Mutating a minibinder against a Bacillota SCP2 domain-containing protein

The starting design is an 88-residue helical minibinder that lays its first two helices against an SCP2 domain-containing protein from Bacillota. Nothing here is measured in a laboratory: the structures are predicted, and each mutation's effect is judged from a computed assessment of the interface.

Target sequence: MGAYRDAQHLIDILSTLAERAKRSDAARGLREAGLVVAFVYHNPDVTVLMDGRTPTPDGSYMTMSFDTLGPKPDVTFEQSADVGHQFWQGKLNVPAALARGQVKARGAIAKALKLLPLLPALYETYREVLRERGEEAMLG

Starting binder sequence: SEEMEENVEERLEIFKELVKEVDFGDEVARVFLEGFIEALIESLGSDSEEREFAIQALIAIFKYLIENGHYRLLRKFKRKLLRALRQQ

A model of the two together, with the target as the first chain:
């Protein structure tokens, strides 16, 4: 049994995270790099697009969209949704995951990886989103 | 196998991308690259397909470092590999 019940459950959680993170240091870093990053999830199947390049009228640095024909990503990371859940909790050893194929990546990988040091604040935000949605069983 | 060769090539492409940033002096890339190599070396202690994959990936990586003159990284990673093998 996977961490997310279905695609809509994953989308609901990550869209809530994105709304809270859209002016974060991580989102600003994405904007400053001008990057569009895709996470291709399986089980459930959802493609997440994090767009730091398209202008926004509301002053946010990033928009997140799901299963769209949005801008072509500069870099794509492909993994199971369960691996993605570990990533957003800050529990994934990213170098090892890439070396062993748990995460498959193509494109501007190094540019995206430079943003990793900006993510720790979002790991706590992700956990807060889970708690506020009553998903304490997903923690860990 | 053909799947094994494709997987090794994918890892080599990731490795190449990181090496470019290390040559530019990027410390985040350097720490990441070290973790990447350490994970492959640790996989040498695994059984079966994971060990075989790690062997082929490390061969491809060292060949790349030699062919492209990355001798400082080659020496560093060779030393890490030799230490790990002696401890087994």
């Amino acid at each position: 049994m996977g961490a997310y019940r279905d695609a809509q459950h994953l989308i609901d959680i990550l869209s809530t995270l994105a709304e809270r993170a859209k002016r974060s240091d991580a989102a600003r870093g994405l904007r400053e790099a001008g990057l569009v990053v895709a996470f291709v999830y399986h089980n459930p199947d959802v493609t997440v697009l994090m767009d730091g390049r398209t202008p926004t009228p509301d002053g946010s640095y990033m928009t997140m969209s799901f299963d769209t024909l949005g801008p072509k990503p500069d870099v794509t990371f492909e993994q199971s949704a369960d691996v993605g859940h570990q990533f957003w909790q800050g529990k994934l050893n990213v170098p090892a995951a890439l070396a062993r194929g748990q995460v498959k990546a193509r494109g501007a990988i190094a540019k995206a990886l430079k943003l990793l040091p900006l993510l720790p604040a979002l790991y706590e935000t992700y956990r807060e989103v889970l708690r506020e949605r009553g998903e304490e069983a997903m923690l860990g | 196998s053909e799947e094994m060769e494709e997987n090794v090539e994918e890892r080599l492409e990731i490795f190449k991308e990181l090496v470019k940033e290390v040559d530019f002096g990027d410390e985040v890339a350097r720490v990441f690259l070290e973790g990447f190599i350490e994970a492959l070396i640790e996989s040498l202690g695994s059984d079966s397909e994971e060990r075989e994959f790690a062997i082929q990936a490390l061969i491809a990586i060292f060949k790349y470092l030699i062919e492209n003159g990355h001798y400082r990284l080659l020496r560093k990673f060779k030393r890490k590999l030799l230490r790990a093998l002696r401890q087994q």

The target offers a largely nonpolar, helical surface that includes Pro95, Leu98, Ala99, Ile109, Leu113 and Leu116, along with the positive charges of Arg100 and Lys114. Binder Phe32 and Phe36, on helix 2, cover much of the nonpolar part. From helix 1, Arg11 hydrogen-bonds to the target backbone, while Ile14 and Glu17 rest against target Ile109. Binder Glu21 and Asp26 pair with Lys114, and binder Glu42, Ser43 and Glu50 gather around Arg100.

Each design is made from the best one so far, the incumbent, and compared with it. Mutations are always in the binder.

Ser43Asp scores about level with the incumbent. On helix 2, the serine's hydrogen bond to target Arg100 becomes a salt bridge, but binder Glu50 loses its own bridge to that arginine. One acidic partner seems simply to replace another, and the starting design stays.

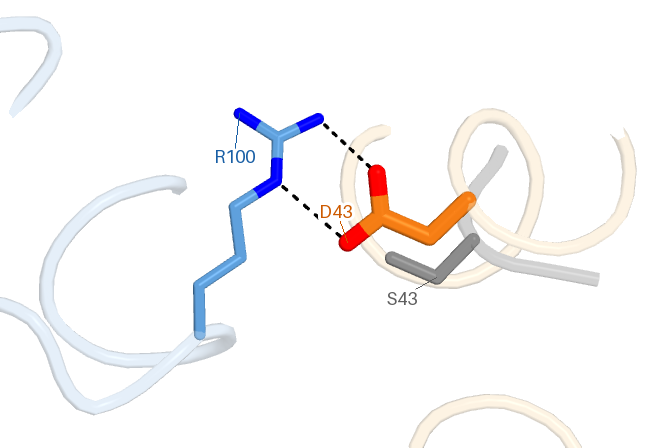
Ser43Asp beside target Arg100, with the old side chain in gray, the new one in orange and target residues in blue. In every panel, a dashed line is a polar contact in that particular model; the description keeps to bonds found in a majority of the models.

Val28Ile leaves the score essentially unchanged. The extra carbon shifts this helix 2 residue's contact from target Pro117 to Lys114, apparently an even trade.

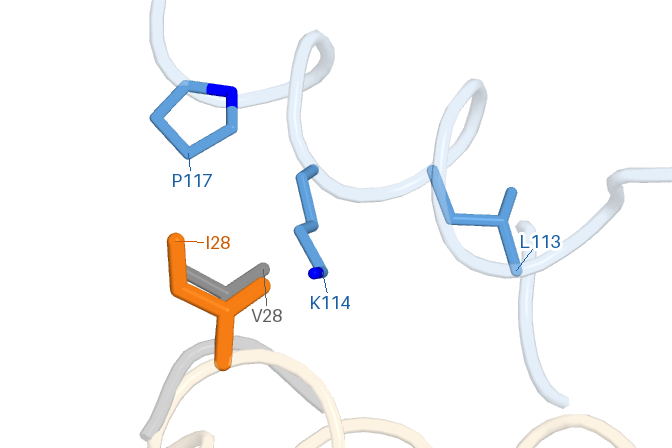
Val28Ile with target Leu113, Lys114 and Pro117.

Glu50Asp also makes no real difference. The shorter acid on helix 3 no longer holds a salt bridge with target Arg100, which suggests that this bridge adds little while binder Glu42 and Ser43 attend to the same arginine.

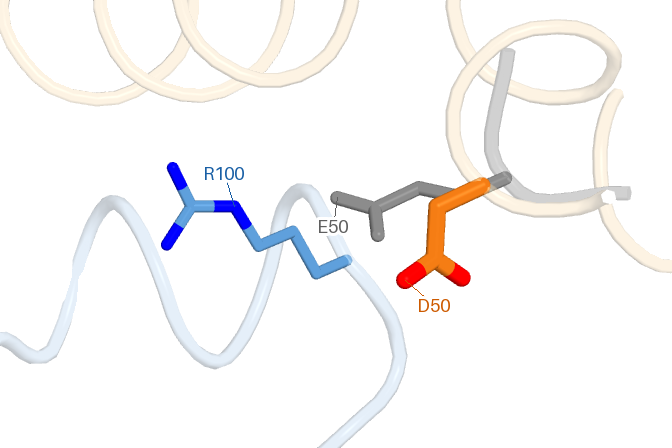
Glu50Asp with target Arg100.

With Leu18Ile, the design roughly ties the incumbent. Leucine on helix 1 only grazes target Leu113, whereas isoleucine settles against it. The closer nonpolar contact brings no evident gain and is not kept.

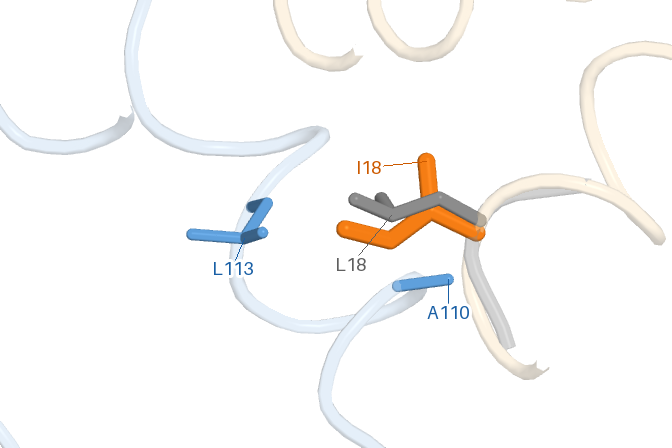
Leu18Ile with target Ala110 and Leu113.

Glu50Pro scores on a par with the incumbent. The bridge to target Arg100 disappears, as does the hydrogen bond between that arginine and the backbone of binder Ala39. With both aspartate and proline tolerated, position 50 looks peripheral.

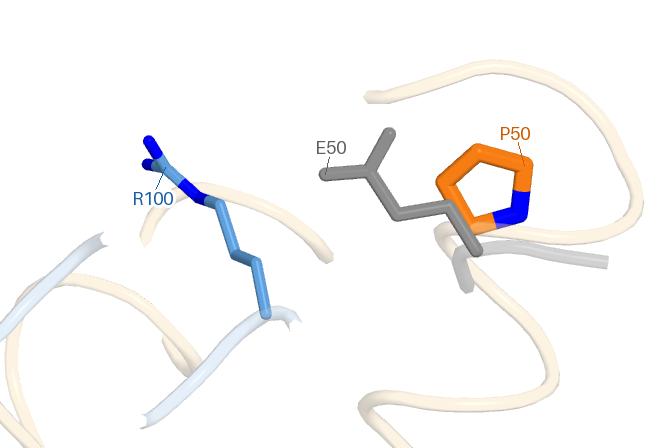
Glu50Pro with target Arg100.

Arg11Ala/Phe32Leu scores below the incumbent. Alanine cannot make the arginine's hydrogen bonds to the backbone of target Leu98 and Ala99. Leucine keeps the ring's contacts with target Pro95, Leu113 and Leu116 but gives up Val94 and Leu98. Binder Ile14 also leaves target Ile109, and binder Glu17 leaves Ala110, so helix 1 may have lost an anchor, though this design alone cannot separate the two mutations.

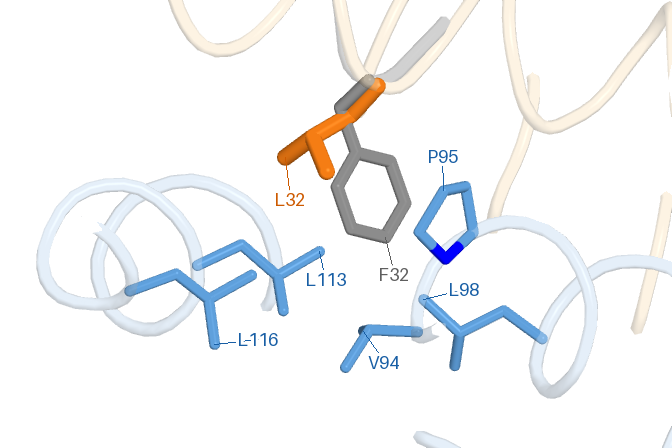
Phe32Leu with target Val94, Pro95, Leu98, Leu113 and Leu116.

Glu17Gln scores above the incumbent and takes its place. The glutamate lay against target Ile109 and Ala110. Glutamine stays against Ile109 and adds hydrogen bonds to the backbone of Gly107, Ile109 and Ala110, where a target loop runs into a helix. An amide can donate hydrogen bonds as well as accept them, while a charged carboxylate can only accept, and that probably suits this exposed backbone. Gln17 is carried forward.

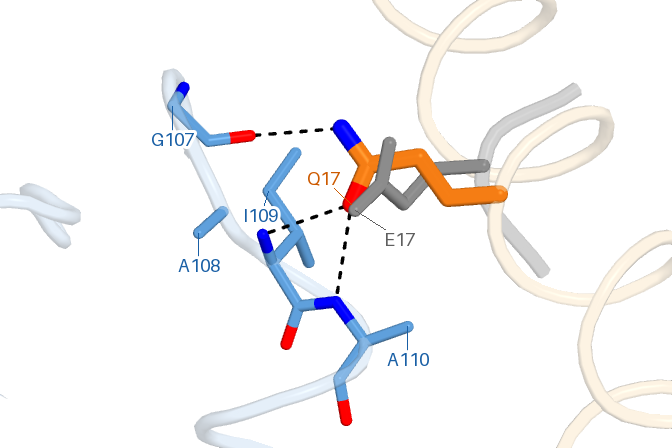
Glu17Gln with target Gly107, Ala108, Ile109 and Ala110.

Asp26Ala/Phe36Leu falls far below the new incumbent. Alanine removes the salt bridge from the binder's loop to target Lys114. On helix 2, leucine touches target Pro95 and Ala99, but no longer Leu98 as the ring did. A charge pair and a nonpolar contact go together, and either or both could account for the drop.

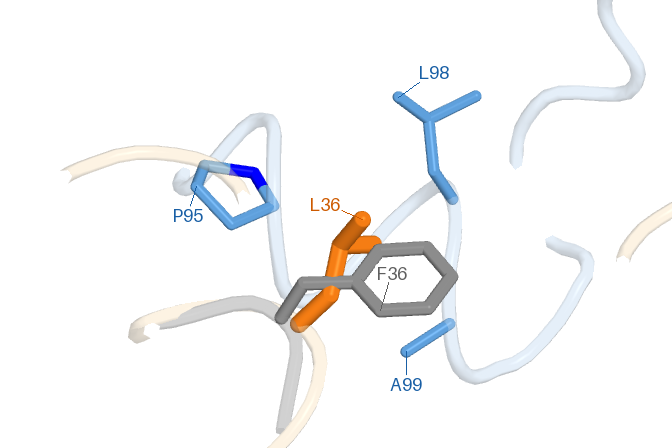
Phe36Leu with target Pro95, Leu98 and Ala99.

Arg72Lys scores much the same as the incumbent. Neither side chain engages the target from this site on helix 4, and the positive charge is conserved.

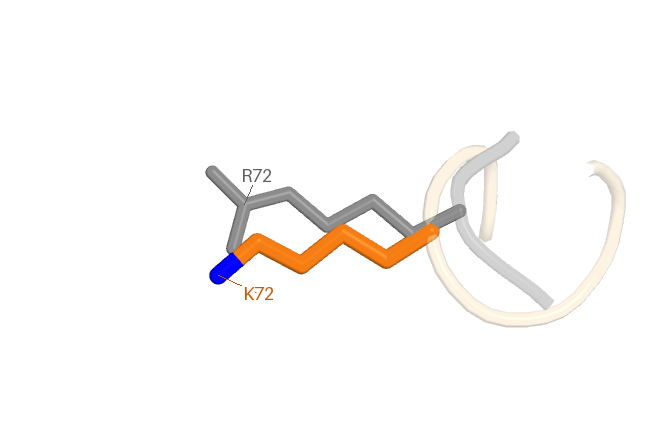
Arg72Lys, with no target residue near enough to draw.

Val31Tyr comes out about even. Tyrosine reaches from helix 2 to target Pro95, which valine did not, and aromatic rings often sit well against proline. Neighboring binder Phe32 loses touch with target Leu98, however, perhaps offsetting the new contact.

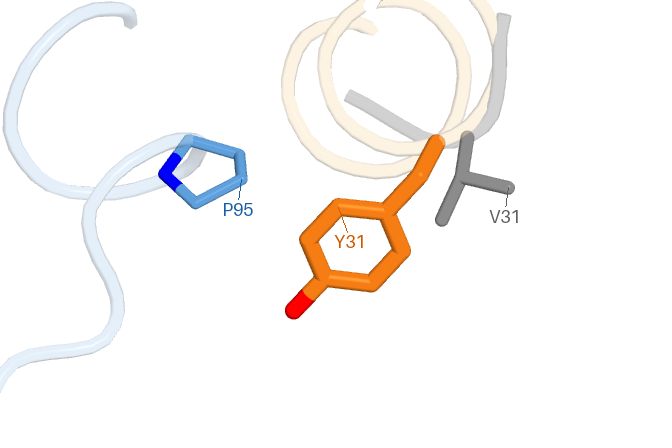
Val31Tyr with target Pro95.

Tyr71Asp has no appreciable effect on the score. It swaps a ring for an acid, but at another helix 4 position that makes no lasting contact with the target.

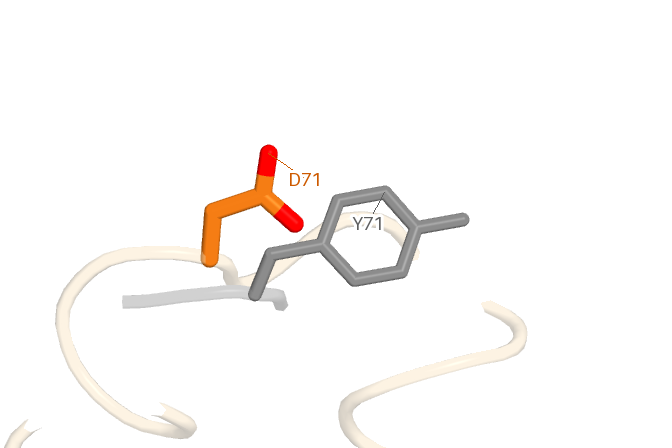
Tyr71Asp, with no target residue within drawing range.

Leu18Asn/Phe32Arg scores far below the incumbent. The prediction cannot place this binder reliably, so there are no new contacts to read. In the incumbent, Phe32 lies among target Val94, Pro95, Leu98, Leu113 and Leu116, with binder Leu18 at the margin of Leu113. Burying a charge there would be costly, and asparagine may weaken the same nonpolar face, but neither mutation is tested alone.

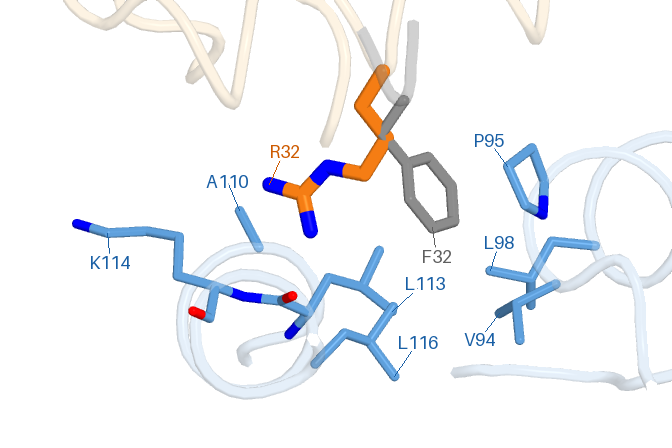
Phe32Arg laid onto the earlier design's pose, with target residues including Pro95, Leu98, Leu113 and Leu116.

Glu21Asp/Phe36Val lands below the incumbent. The shorter acid on helix 1 loses the salt bridge to target Lys114, and valine meets Pro95 in place of Leu98 and Ala99. Helix 1 appears to resettle: binder Phe15 moves onto Leu98 and Ala99, and Ile14 gains target Ala105, while Arg11 loses its hydrogen bond to Leu98 and Gln17 loses its hold on Ile109. For a second time, a smaller residue at 36 accompanies a decline, again with another mutation present.

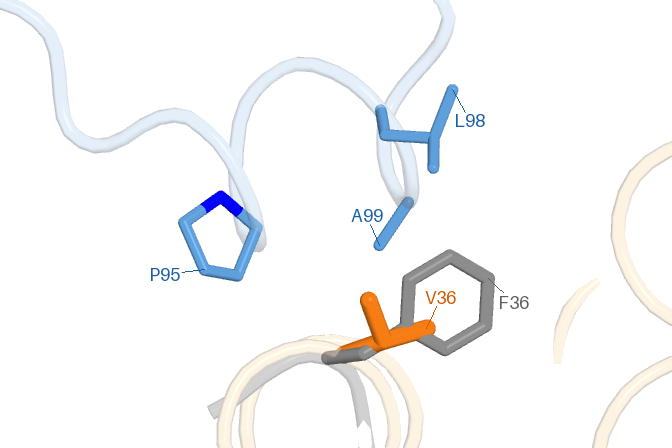
Phe36Val with target Pro95, Leu98 and Ala99.

Gly35Asn/Glu42Asp scores about the same as the incumbent. Both lie on helix 2, where asparagine makes fuller contact with target Pro95 than glycine did, and aspartate falls short of a salt bridge with Arg100. Either the two changes cancel or neither matters much.

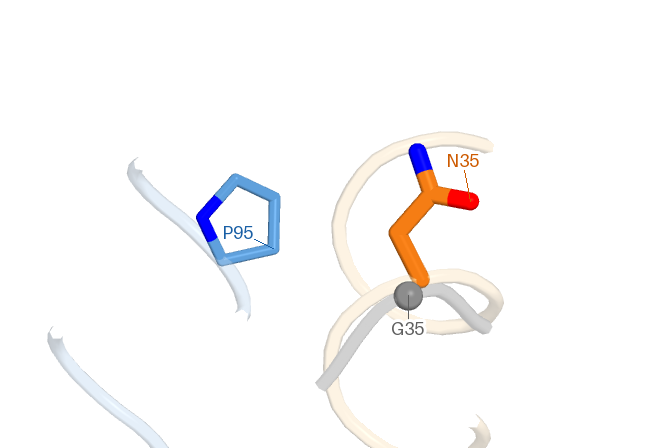
Gly35Asn with target Pro95.

Glu21Ser/Ser43Gly holds roughly level. Serine gives up the bridge to target Lys114, and glycine gives up the hydrogen bond to Arg100. Both seem dispensable here, perhaps because binder Asp26 and Glu42 remain available to those charges. This points toward Phe36Val as the costlier half of Glu21Asp/Phe36Val, although serine and aspartate need not behave alike.

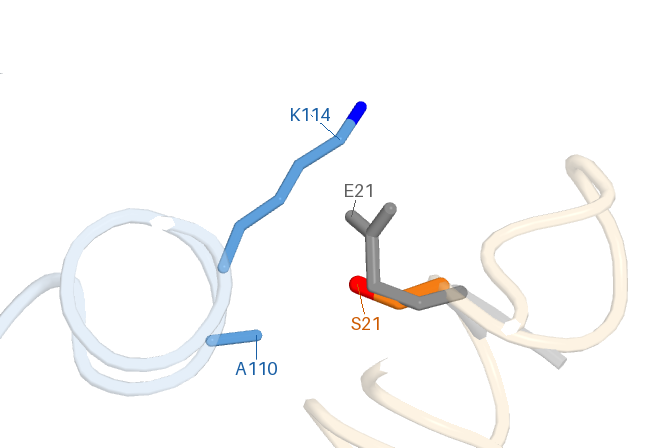
Glu21Ser with target Ala110 and Lys114.

For Ala39Tyr, the score is below the incumbent's. Alanine on helix 2 fits against target Ala96, with its backbone hydrogen-bonded to Arg100. Tyrosine spreads over Ala96, Ala99 and Arg100, but that hydrogen bond is lost, along with the links from binder Glu42, Ser43 and Glu50 to the arginine. The ring probably crowds Arg100 away from all its polar partners at once, a loss the added surface does not repay.

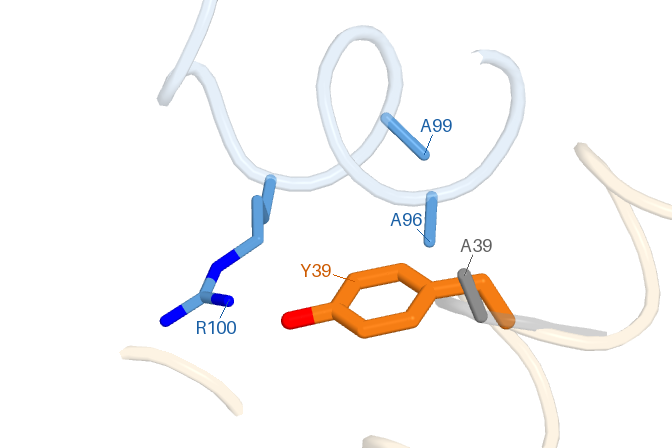
Ala39Tyr with target Ala96, Ala99 and Arg100.

Phe32Leu/Ser43Asp scores above the incumbent, and both mutations are carried forward with Gln17. Leucine retains target Pro95, Leu113 and Leu116 while releasing Val94 and Leu98. Aspartate forms a salt bridge with Arg100 as binder Glu50 lets go. Ser43Asp alone made little difference before Gln17 arrived, and Phe32Leu is never tried alone, so neither can take the credit, and the contacts do not clearly explain the gain. Since leucine can serve at 32, Arg11Ala becomes the likelier cause of the decline with Arg11Ala/Phe32Leu.

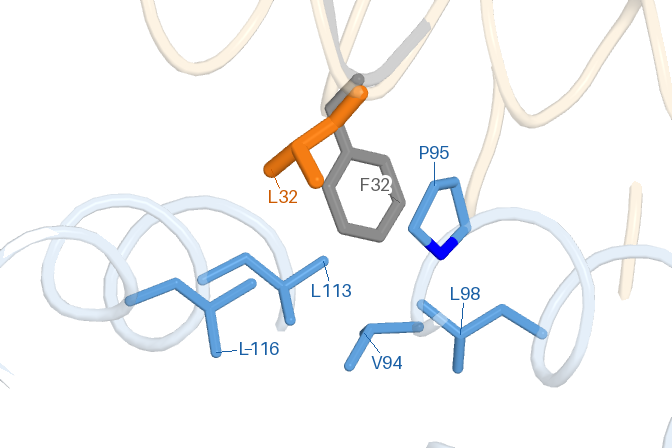
Phe32Leu with target Val94, Pro95, Leu98, Leu113 and Leu116.

Asp26Asn/Glu42Asn scores below this incumbent. The neutral amides only brush target Lys114 and Arg100, where the acids formed salt bridges. Binder Glu21 also sits less closely against Lys114, and the Ala39 backbone loses its hydrogen bond to Arg100. Because the Glu42 bridge was lost earlier without evident cost, Asp26 is the stronger suspect, though removing both charges may be what matters.

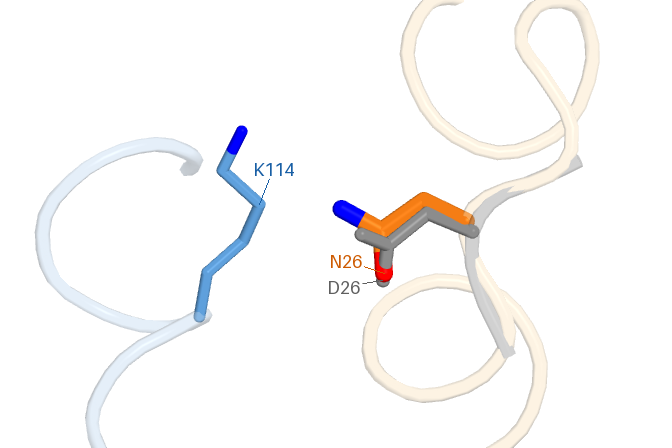
Asp26Asn with target Lys114.

Val28Leu/Ile59Glu scores close to the incumbent, which stays. Leucine touches target Lys114 and Pro117 just as valine now does, while binder Asp26 lies less snugly against the lysine. Position 59, on helix 3, is clear of the target with either side chain.

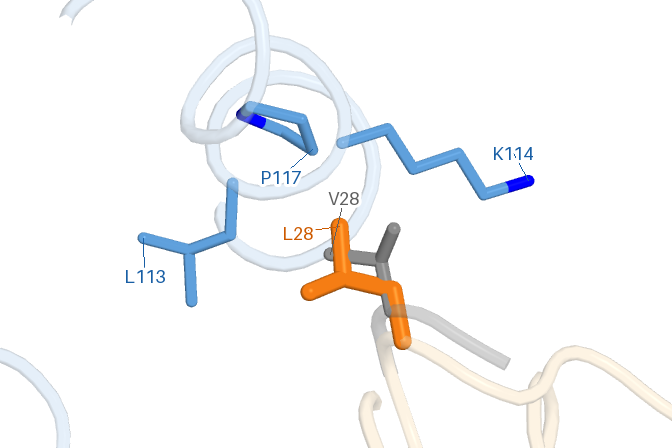
Val28Leu with target Leu113, Lys114 and Pro117.

The best design overall is Glu17Gln/Phe32Leu/Ser43Asp. It scores far above the starting design, and its interface is predicted with confidence.

Final binder sequence: SEEMEENVEERLEIFKQLVKEVDFGDEVARVLLEGFIEALIEDLGSDSEEREFAIQALIAIFKYLIENGHYRLLRKFKRKLLRALRQQ

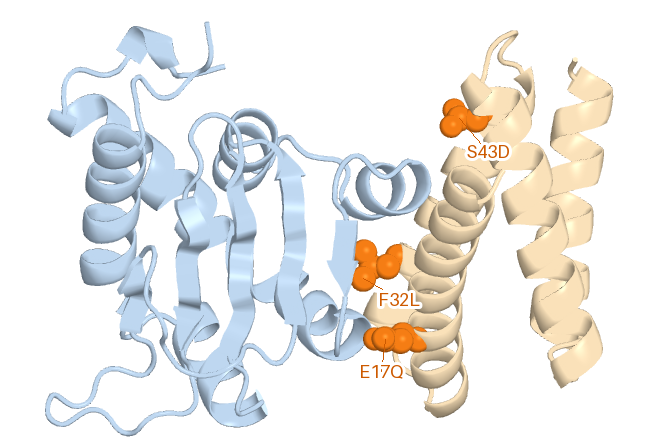
The final complex, with the target in pale blue, the binder in pale orange and the side chains of Glu17Gln/Phe32Leu/Ser43Asp as orange spheres.

For this target, the predictions favor a nonpolar center surrounded by well-placed polar groups. The center has leucine at binder position 32 against target Pro95, Leu113 and Leu116, and a large ring at 36 over Leu98 and Ala99, flanked by binder Ile14 and Leu40. On helix 1, the clearest preference is glutamine at 17, which hydrogen-bonds to the target backbone from Gly107 to Ala110. Arg11 also appears worth keeping for its backbone bonds, which go to target Ala99 and Arg100 in the final model, despite the like charge of target Lys104 nearby.

The predictions also favor acidic partners for the target's positive charges: Asp26 for Lys114, and Glu42 with Asp43 for Arg100, with a small residue at 39 leaving the arginine room. Binder positions 21, 28, 31, 50, 59, 71 and 72 tolerate change in at least some designs. Bulk at 39 is the best-isolated thing to avoid. On the evidence of paired mutations, the predictions also disfavor a charge at 32 with a polar residue at 18, a smaller side chain at 36, alanine at 11 and loss of the acid at 26.